Mutating a Minibinder Against a Vitreoscilla Acyltransferase

The target was an acyl-CoA N-acyltransferase from Vitreoscilla, possibly one domain of the full protein. The site spanned strand, helix and loop surfaces and mixed charged side chains with hydrophobic ones. All structures and binding outcomes described here were computed, not measured.

Target sequence: MLNQYELIIEPFIALNLYQLHQILQLRQRVFMLEQQSLYLDADNDDLDATHIMLYDGPKLVGYTRIVPPHLSMEYVQIGRIALVEALRSQGMGSELLQVVLDTAKRQFPNLPVHLSAQIHLQTWYEAFGFETFGDVFDDGGVKHVKMRWNGTSK

Starting binder sequence: QSYYSEKTELRIYIIAYEASLKALRRYQRAAKNGDPYAKRMLKIARASYRKAREQLREFLEEMAQ

The predicted pose of the binder on its target:
Amino acid sequence: MLNQYELIIEPFIALNLYQLHQILQLRQRVFMLEQQSLYLDADNDDLDATHIMLYDGPKLVGYTRIVPPHLSMEYVQIGRIALVEALRSQGMGSELLQVVLDTAKRQFPNLPVHLSAQIHLQTWYEAFGFETFGDVFDDGGVKHVKMRWNGTSK
Amino acid sequence: QSYYSEKTELRIYIIAYEASLKALRRYQRAAKNGDPYAKRMLKIARASYRKAREQLREFLEEMAQ
């Protein structure tokens, strides 16, 4: 399934302007328009992130990012997992998650991977080996929980 | 078992090398300035960098075969 699409992985500085535009457009569609999350989506973490893009010809159809550890952050953060509606519920989300975990582990094999999961996706992430830590919190009007993955796939 | 073409696989190794090196340099500067979190993270950042560098080297050698 993933092999039908072009997978492009780039640091921020290597994105061209069209890729950046498509990333921001897809994220606004999925998170703001569909999920009605009200937050500044284009945050400063984009500047240091590895951007993972899935293309169908010229069209960006899937995306996620990896934020590297900061000085006090002893983990790698992933987030902004987005698919166009046509690709949802076909296993593509799971394949994209596998790609981002593989990429993050190659960058920082000795650090856990964290994410903030919308509550309705918690069980889906648990099936990958993520575990919940901390309390439920509100982010942009949507309930979330923090989850982590310690790099063991069996 | 790779999801990726050889070109994409090479790119992932290059990015891992570059990302780990960038993080290592950031922690080196902060540790020089006395940041205790940076001192603890230096060992982890060096290990990540050395692993990513070795994996890139090994992949390039395999491609040359």

The 65-residue binder met the site with two helices and an N-terminal loop. Each candidate was made by mutating the working design, the best binder up to that point, and was compared with it.

The first candidate had arginine in place of Lys22, a first-helix residue that formed a salt bridge with the target's Asp48. If adopted, it was predicted to leave a weaker binder, so it was set aside. Arginine only grazed the target's Pro11 and Asp48. The charge was unchanged, so its bulkier tip probably fitted the geometry less well.

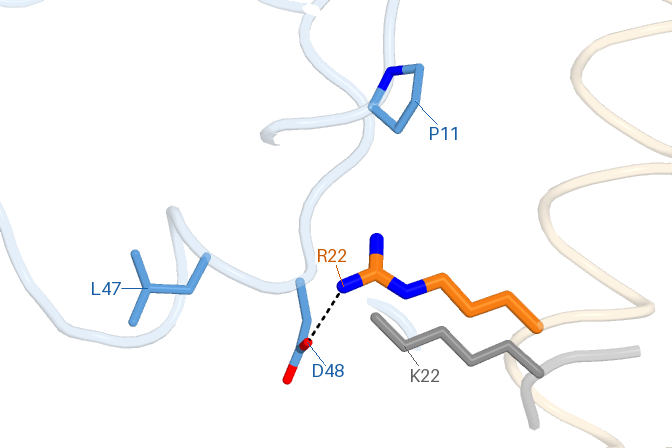
Arginine in place of Lys22 near the target's Pro11 and Asp48, with the old side chain gray, the new one orange and target residues blue. Throughout, dashed lines are the polar contacts of just the one model drawn; the text counts only contacts that most of the models share.

Next came histidine in place of Ile15, which lay on the first helix against the target's Ile9 and Pro11. Predicted binding was far weaker, and no reliable bound arrangement emerged. A rigid, polar ring may have been a poor match for this hydrophobic patch.

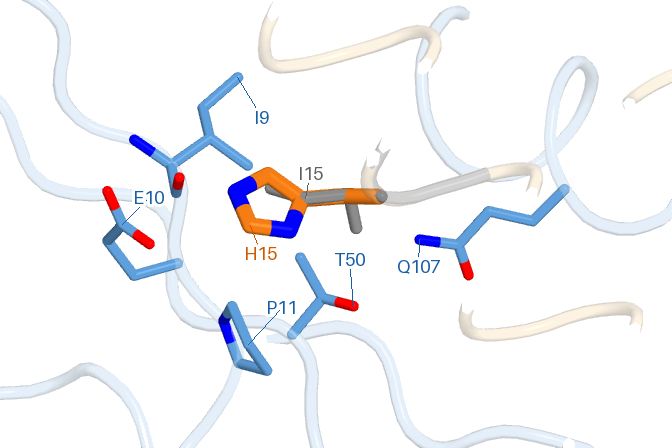
Histidine in place of Ile15, overlaid on the earlier pose, near the target's Ile9 and Pro11.

Phenylalanine was then put in place of Tyr27, which rested on the target's His70 and Leu71 and hydrogen-bonded to the His70 backbone. Carrying it, the binder was expected to bind about as well as before, and tyrosine stayed. Phenylalanine lost the hydrogen bond but touched Pro69, His70 and Leu71, suggesting that the ring mattered more than the hydroxyl.

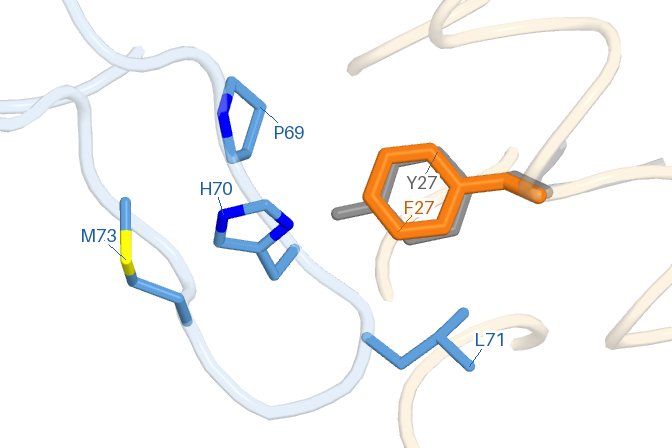
Phenylalanine in place of Tyr27 beside the target's Pro69, His70 and Leu71.

Another candidate combined phenylalanine in place of Tyr3 with arginine in place of Ala16. Loop residue Tyr3 had touched the target's Leu2, Gln98 and Val99, and first-helix Ala16 its Arg106 and Gln107. This variant's modelled binding fell far below the working design's, with no dependable placement. A long, positive side chain beside Arg106 could have caused crowding and repulsion, though neither mutation was isolated.

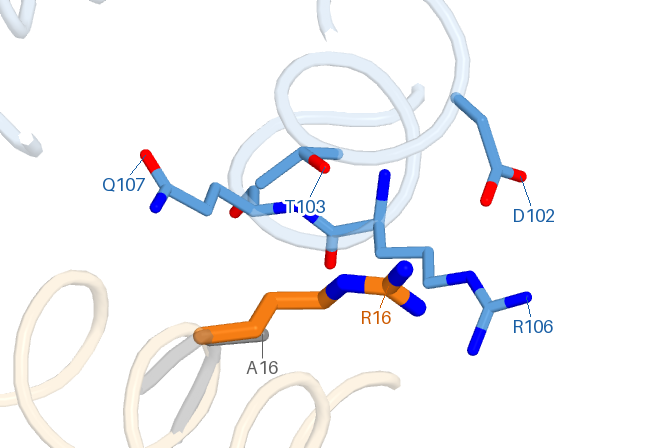
Arginine in place of Ala16, overlaid on the earlier pose, near the target's Arg106 and Gln107.

Histidine in place of Arg26 was paired with tryptophan in place of Tyr27. The arginine had formed a salt bridge with the target's Asp48, while the tyrosine lay against its His70 and Leu71. The pair greatly weakened the predicted interaction and left the binder's position uncertain. Histidine, shorter and mostly neutral, might have lost the bridge, or tryptophan might have been too large.

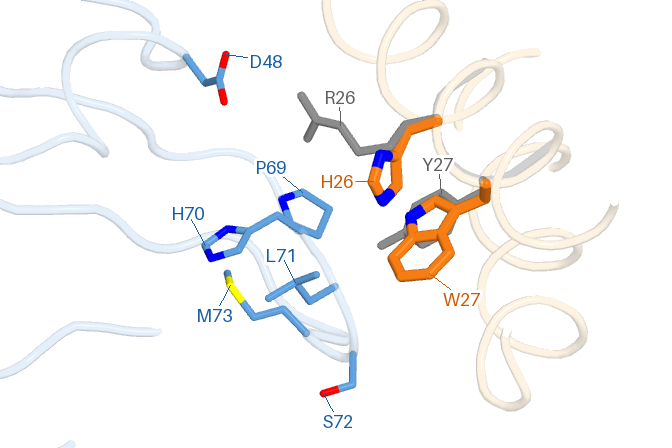
Histidine in place of Arg26 and tryptophan in place of Tyr27, with the target's Asp48, His70 and Leu71.

On the second helix, asparagine went in place of Met41, which touched the target's Glu74 and Leu111. Taking this mutation would have given a much poorer predicted binder. No convincing complex formed in the model, perhaps because a short polar amide could not replace methionine's hydrophobic reach.

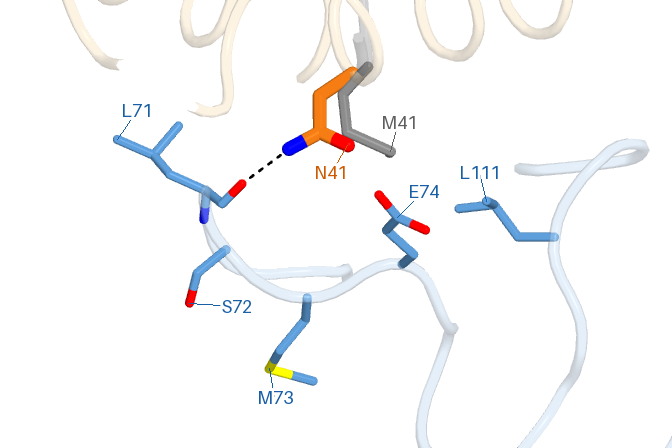
Asparagine in place of Met41 near the target's Glu74 and Leu111.

The next candidate had aspartate in place of Tyr13, which leaned on the target's Arg106, and methionine in place of Ile15, which touched its Ile9 and Pro11. Computed binding was stronger, and this became the working design. Asp13 formed a salt bridge with Arg106, while Met15 kept the old contacts and reached Glu10 and Thr50. Nearby, the binder's Ile12 shifted from the target's Ile9 to Thr103. Charge pairing and broader packing were both plausible causes, but their shares could not be separated.

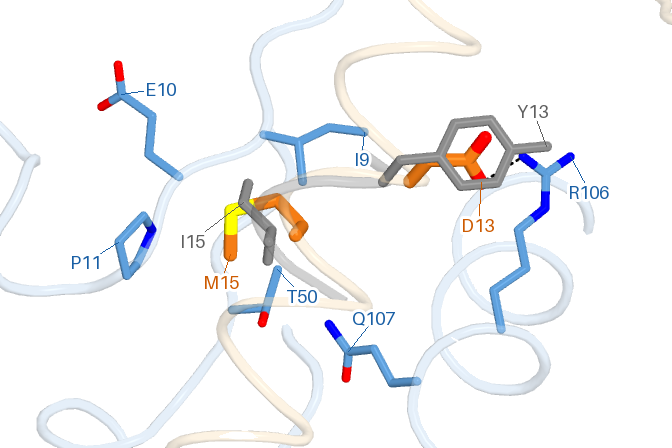
Aspartate in place of Tyr13 and methionine in place of Ile15, with the target's Ile9, Pro11, Thr50 and Arg106.

Leucine was then tried in place of both Tyr37 and Ile44 on the second helix. Tyr37 lay along the target's loop from Leu71 to Glu74, hydrogen-bonding to its backbone, and Ile44 touched the target's Leu111. With both mutations, the binder was expected to bind less well. Leu37 stayed against the loop without the hydrogen bonds, and Leu44 merely brushed Asn110 and Leu111. Either loss could have been responsible.

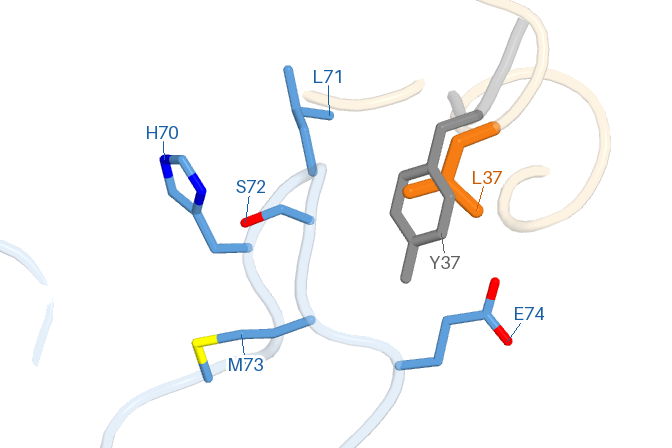
Leucine in place of Tyr37 beside the target's loop from His70 to Glu74.

Further along that helix, leucine went in place of Ser48, which sat against the target's Phe108. This variant was assessed as a far weaker binder, and the model found no trustworthy fit. Leucine often suits an aromatic neighbor, but here there was probably too little room.

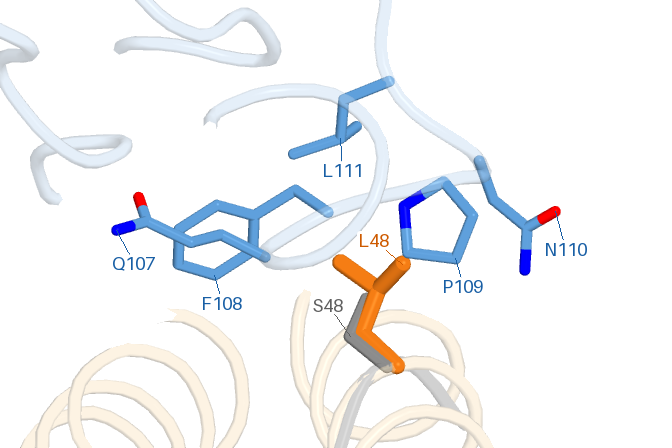
Leucine in place of Ser48, overlaid on the earlier pose, near the target's Phe108.

Phenylalanine in place of Tyr27 returned, now alongside Asp13 and Met15. Here the tyrosine touched the target's Pro69 and Leu71 and hydrogen-bonded to the His70 backbone. The mutation strengthened the predicted interaction and was carried forward. Phe27 rested on His70 and Leu71, the binder's Asp35 reached Leu71, and its Met41 moved from Leu111 to Pro69. This repacking may have helped, though the contacts did not clearly explain why a previously neutral mutation now paid off.

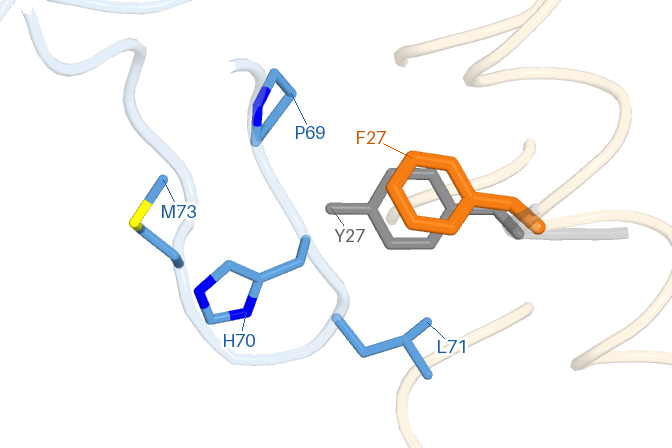
Phenylalanine in place of Tyr27 with the target's Pro69, His70 and Leu71.

A further candidate had tryptophan in place of both Ala16, which nestled against the target's Arg106 and Gln107, and second-helix Ala38, which grazed its Leu71. Had these gone ahead, predicted binding would have been far poorer. The binder could not be placed with confidence. Crowding was likely, but either large ring could have caused it.

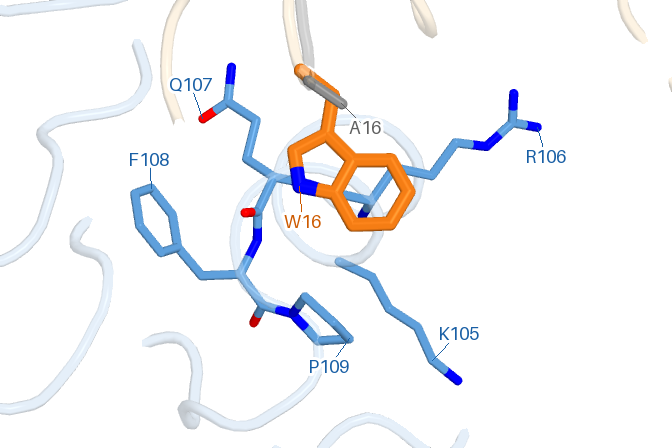
Tryptophan in place of Ala16, overlaid on the earlier pose, near the target's Arg106 and Gln107.

Glutamine was put in place of Glu9, a first-helix residue salt-bridged to the target's Arg106. Modelled binding was weaker. Gln9 scarcely reached Arg106, and although the binder's Gln55 gained a hydrogen bond there, its Arg11 lost a salt bridge to the target's Glu10. With size nearly unchanged, the missing negative charge was the likely cause.

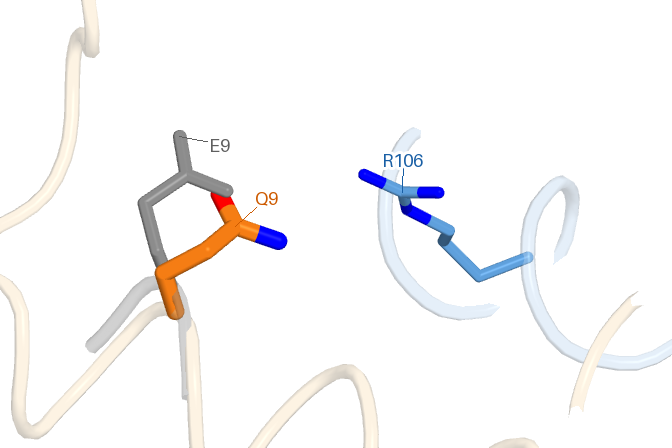
Glutamine in place of Glu9 beside the target's Arg106.

Leucine in place of Ala16 came next, a single mutation at the contact with the target's Arg106 and Gln107. Carrying it, the binder was expected to be much weaker, and it had no well-defined bound position. This isolated result suggested that the helix lay too close to the target for a large side chain, consistent with the earlier arginine and tryptophan candidates.

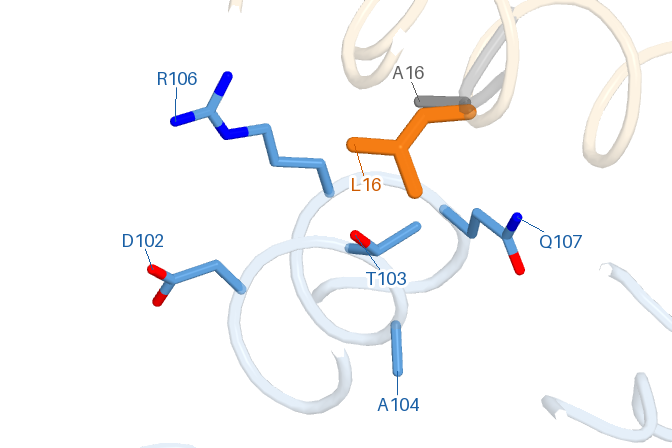
Leucine in place of Ala16, overlaid on the earlier pose, near the target's Thr103, Arg106 and Gln107.

Leucine then went in place of Arg40, which lay against the target's Glu74 from the second helix and formed a salt bridge with it. In the model, this variant bound less well than the working design. Leucine hardly met Glu74, presumably lacking both the length and the charge.

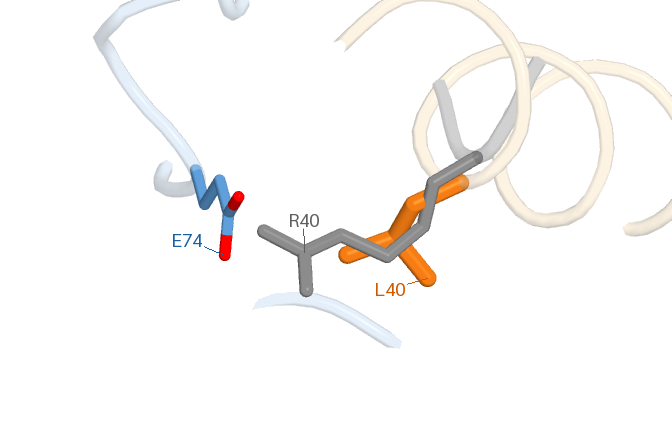
Leucine in place of Arg40 beside the target's Glu74.

Another candidate had lysine in place of Glu9, the salt-bridge partner of the target's Arg106. It sharply weakened the predicted interaction. Lys9 made no lasting target contact, and the binder's Ile12 lost touch with the target's Thr103. Reversing the charge cost more than removing it, as repulsion from Arg106 would imply.

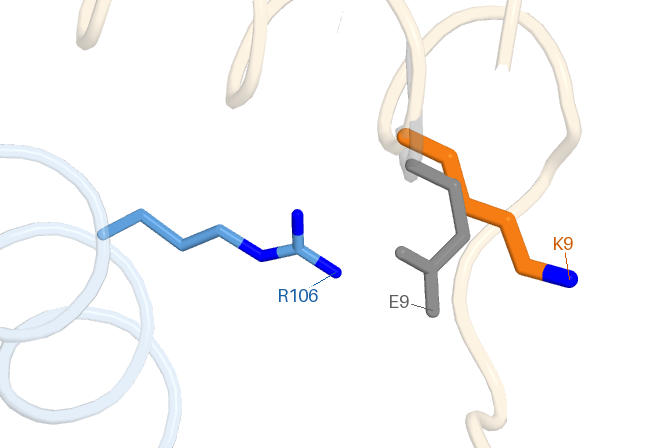
Lysine in place of Glu9 with the target's Arg106.

Tyrosine was tried in place of Ile12, which sat on the first helix against the target's Thr103 and Arg106. Adopting it would have meant far weaker predicted binding. No credible docking emerged, perhaps because the long ring could not fit where compact isoleucine had.

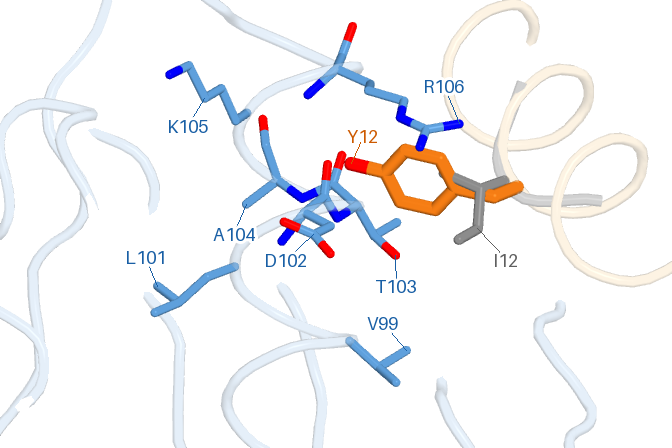
Tyrosine in place of Ile12, overlaid on the earlier pose, near the target's Thr103 and Arg106.

Phenylalanine in place of Ala16 was combined with tyrosine in place of Phe27. The alanine had touched the target's Arg106 and Gln107, and the phenylalanine its His70 and Leu71. Computed binding was far weaker, with the placement unresolved. Earlier working designs had accommodated Tyr27, so bulk at position 16 was the likelier cause, though this pair could not prove it.

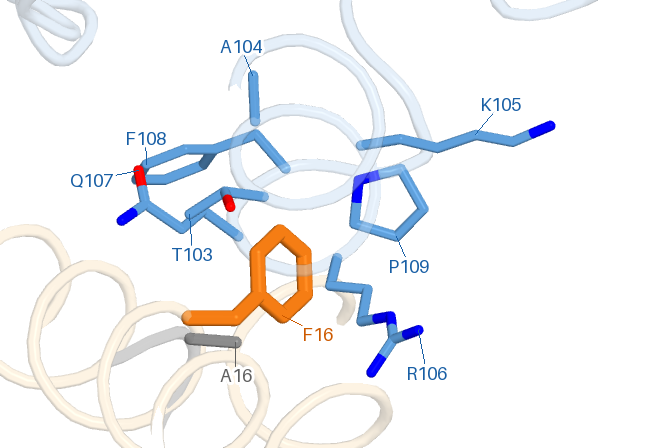
Phenylalanine in place of Ala16, overlaid on the earlier pose, near the target's Arg106 and Gln107.

Glutamine in place of Ile12 revisited the contact with the target's Thr103 and Arg106. With it, the binder was expected to bind much less well. Gln12 hydrogen-bonded to both residues, while the binder's Met41 lost contact with the target's Pro69. Such bonds may not repay the cost of shedding water from a polar group. Taken with tyrosine, this pointed to a need for compact hydrophobic packing.

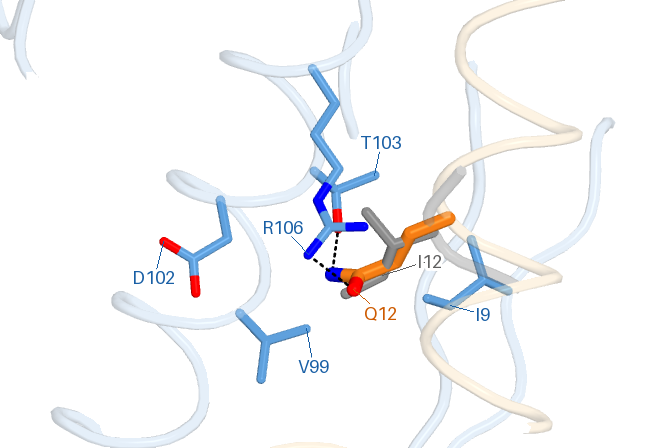
Glutamine in place of Ile12 beside the target's Thr103 and Arg106.

Valine was put in place of Ala19, which touched the target's Gln107 from the first helix. This variant's predicted binding exceeded the working design's, and it was kept. Val19 retained Gln107 and also reached Phe108, its extra methyl groups probably filling a small gap.

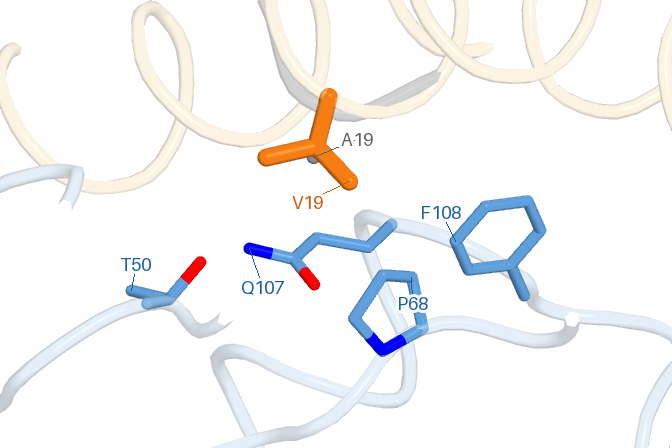
Valine in place of Ala19 beside the target's Gln107 and Phe108.

That candidate was the best overall. It carried Asp13, Met15, Val19 and Phe27, had a confidently modelled interface, and was predicted to bind far better than the starting design.

Final binder sequence: QSYYSEKTELRIDIMAYEVSLKALRRFQRAAKNGDPYAKRMLKIARASYRKAREQLREFLEEMAQ

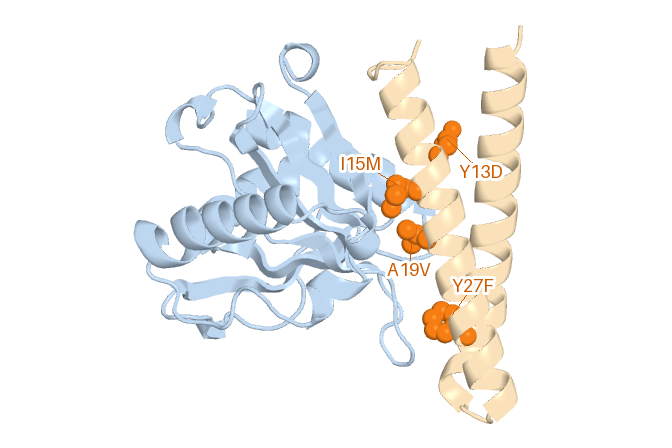
The final complex, with the target pale blue, the binder pale orange and side chains that differ from the start shown as orange spheres.

The predictions favored matching this target's exposed charges. Its Arg106 wanted negative partners: Glu9 and probably Asp13, which was only tested alongside Met15. Its Asp48 paired with the binder's Lys22 and Arg26, and its Glu74 with Arg40. Neutralizing or reversing these charges was disfavored, as was arginine at position 22.

Between the charges, the predictions favored hydrophobic side chains of the right size: isoleucine at binder position 12 against the target's Thr103 and Arg106, methionine at 15 over Pro11, valine at 19 against Phe108, phenylalanine at 27 on His70 and Leu71, and methionine at 41 near Pro69 and Glu74. Tyr37 and Ile44 seemed worth keeping, though they were only changed together. Binder positions 16 and 48 were best left small, as alanine and serine. The main things to avoid were bulk at those two positions and polar side chains at 12, 15 and 41, even where they offered new hydrogen bonds.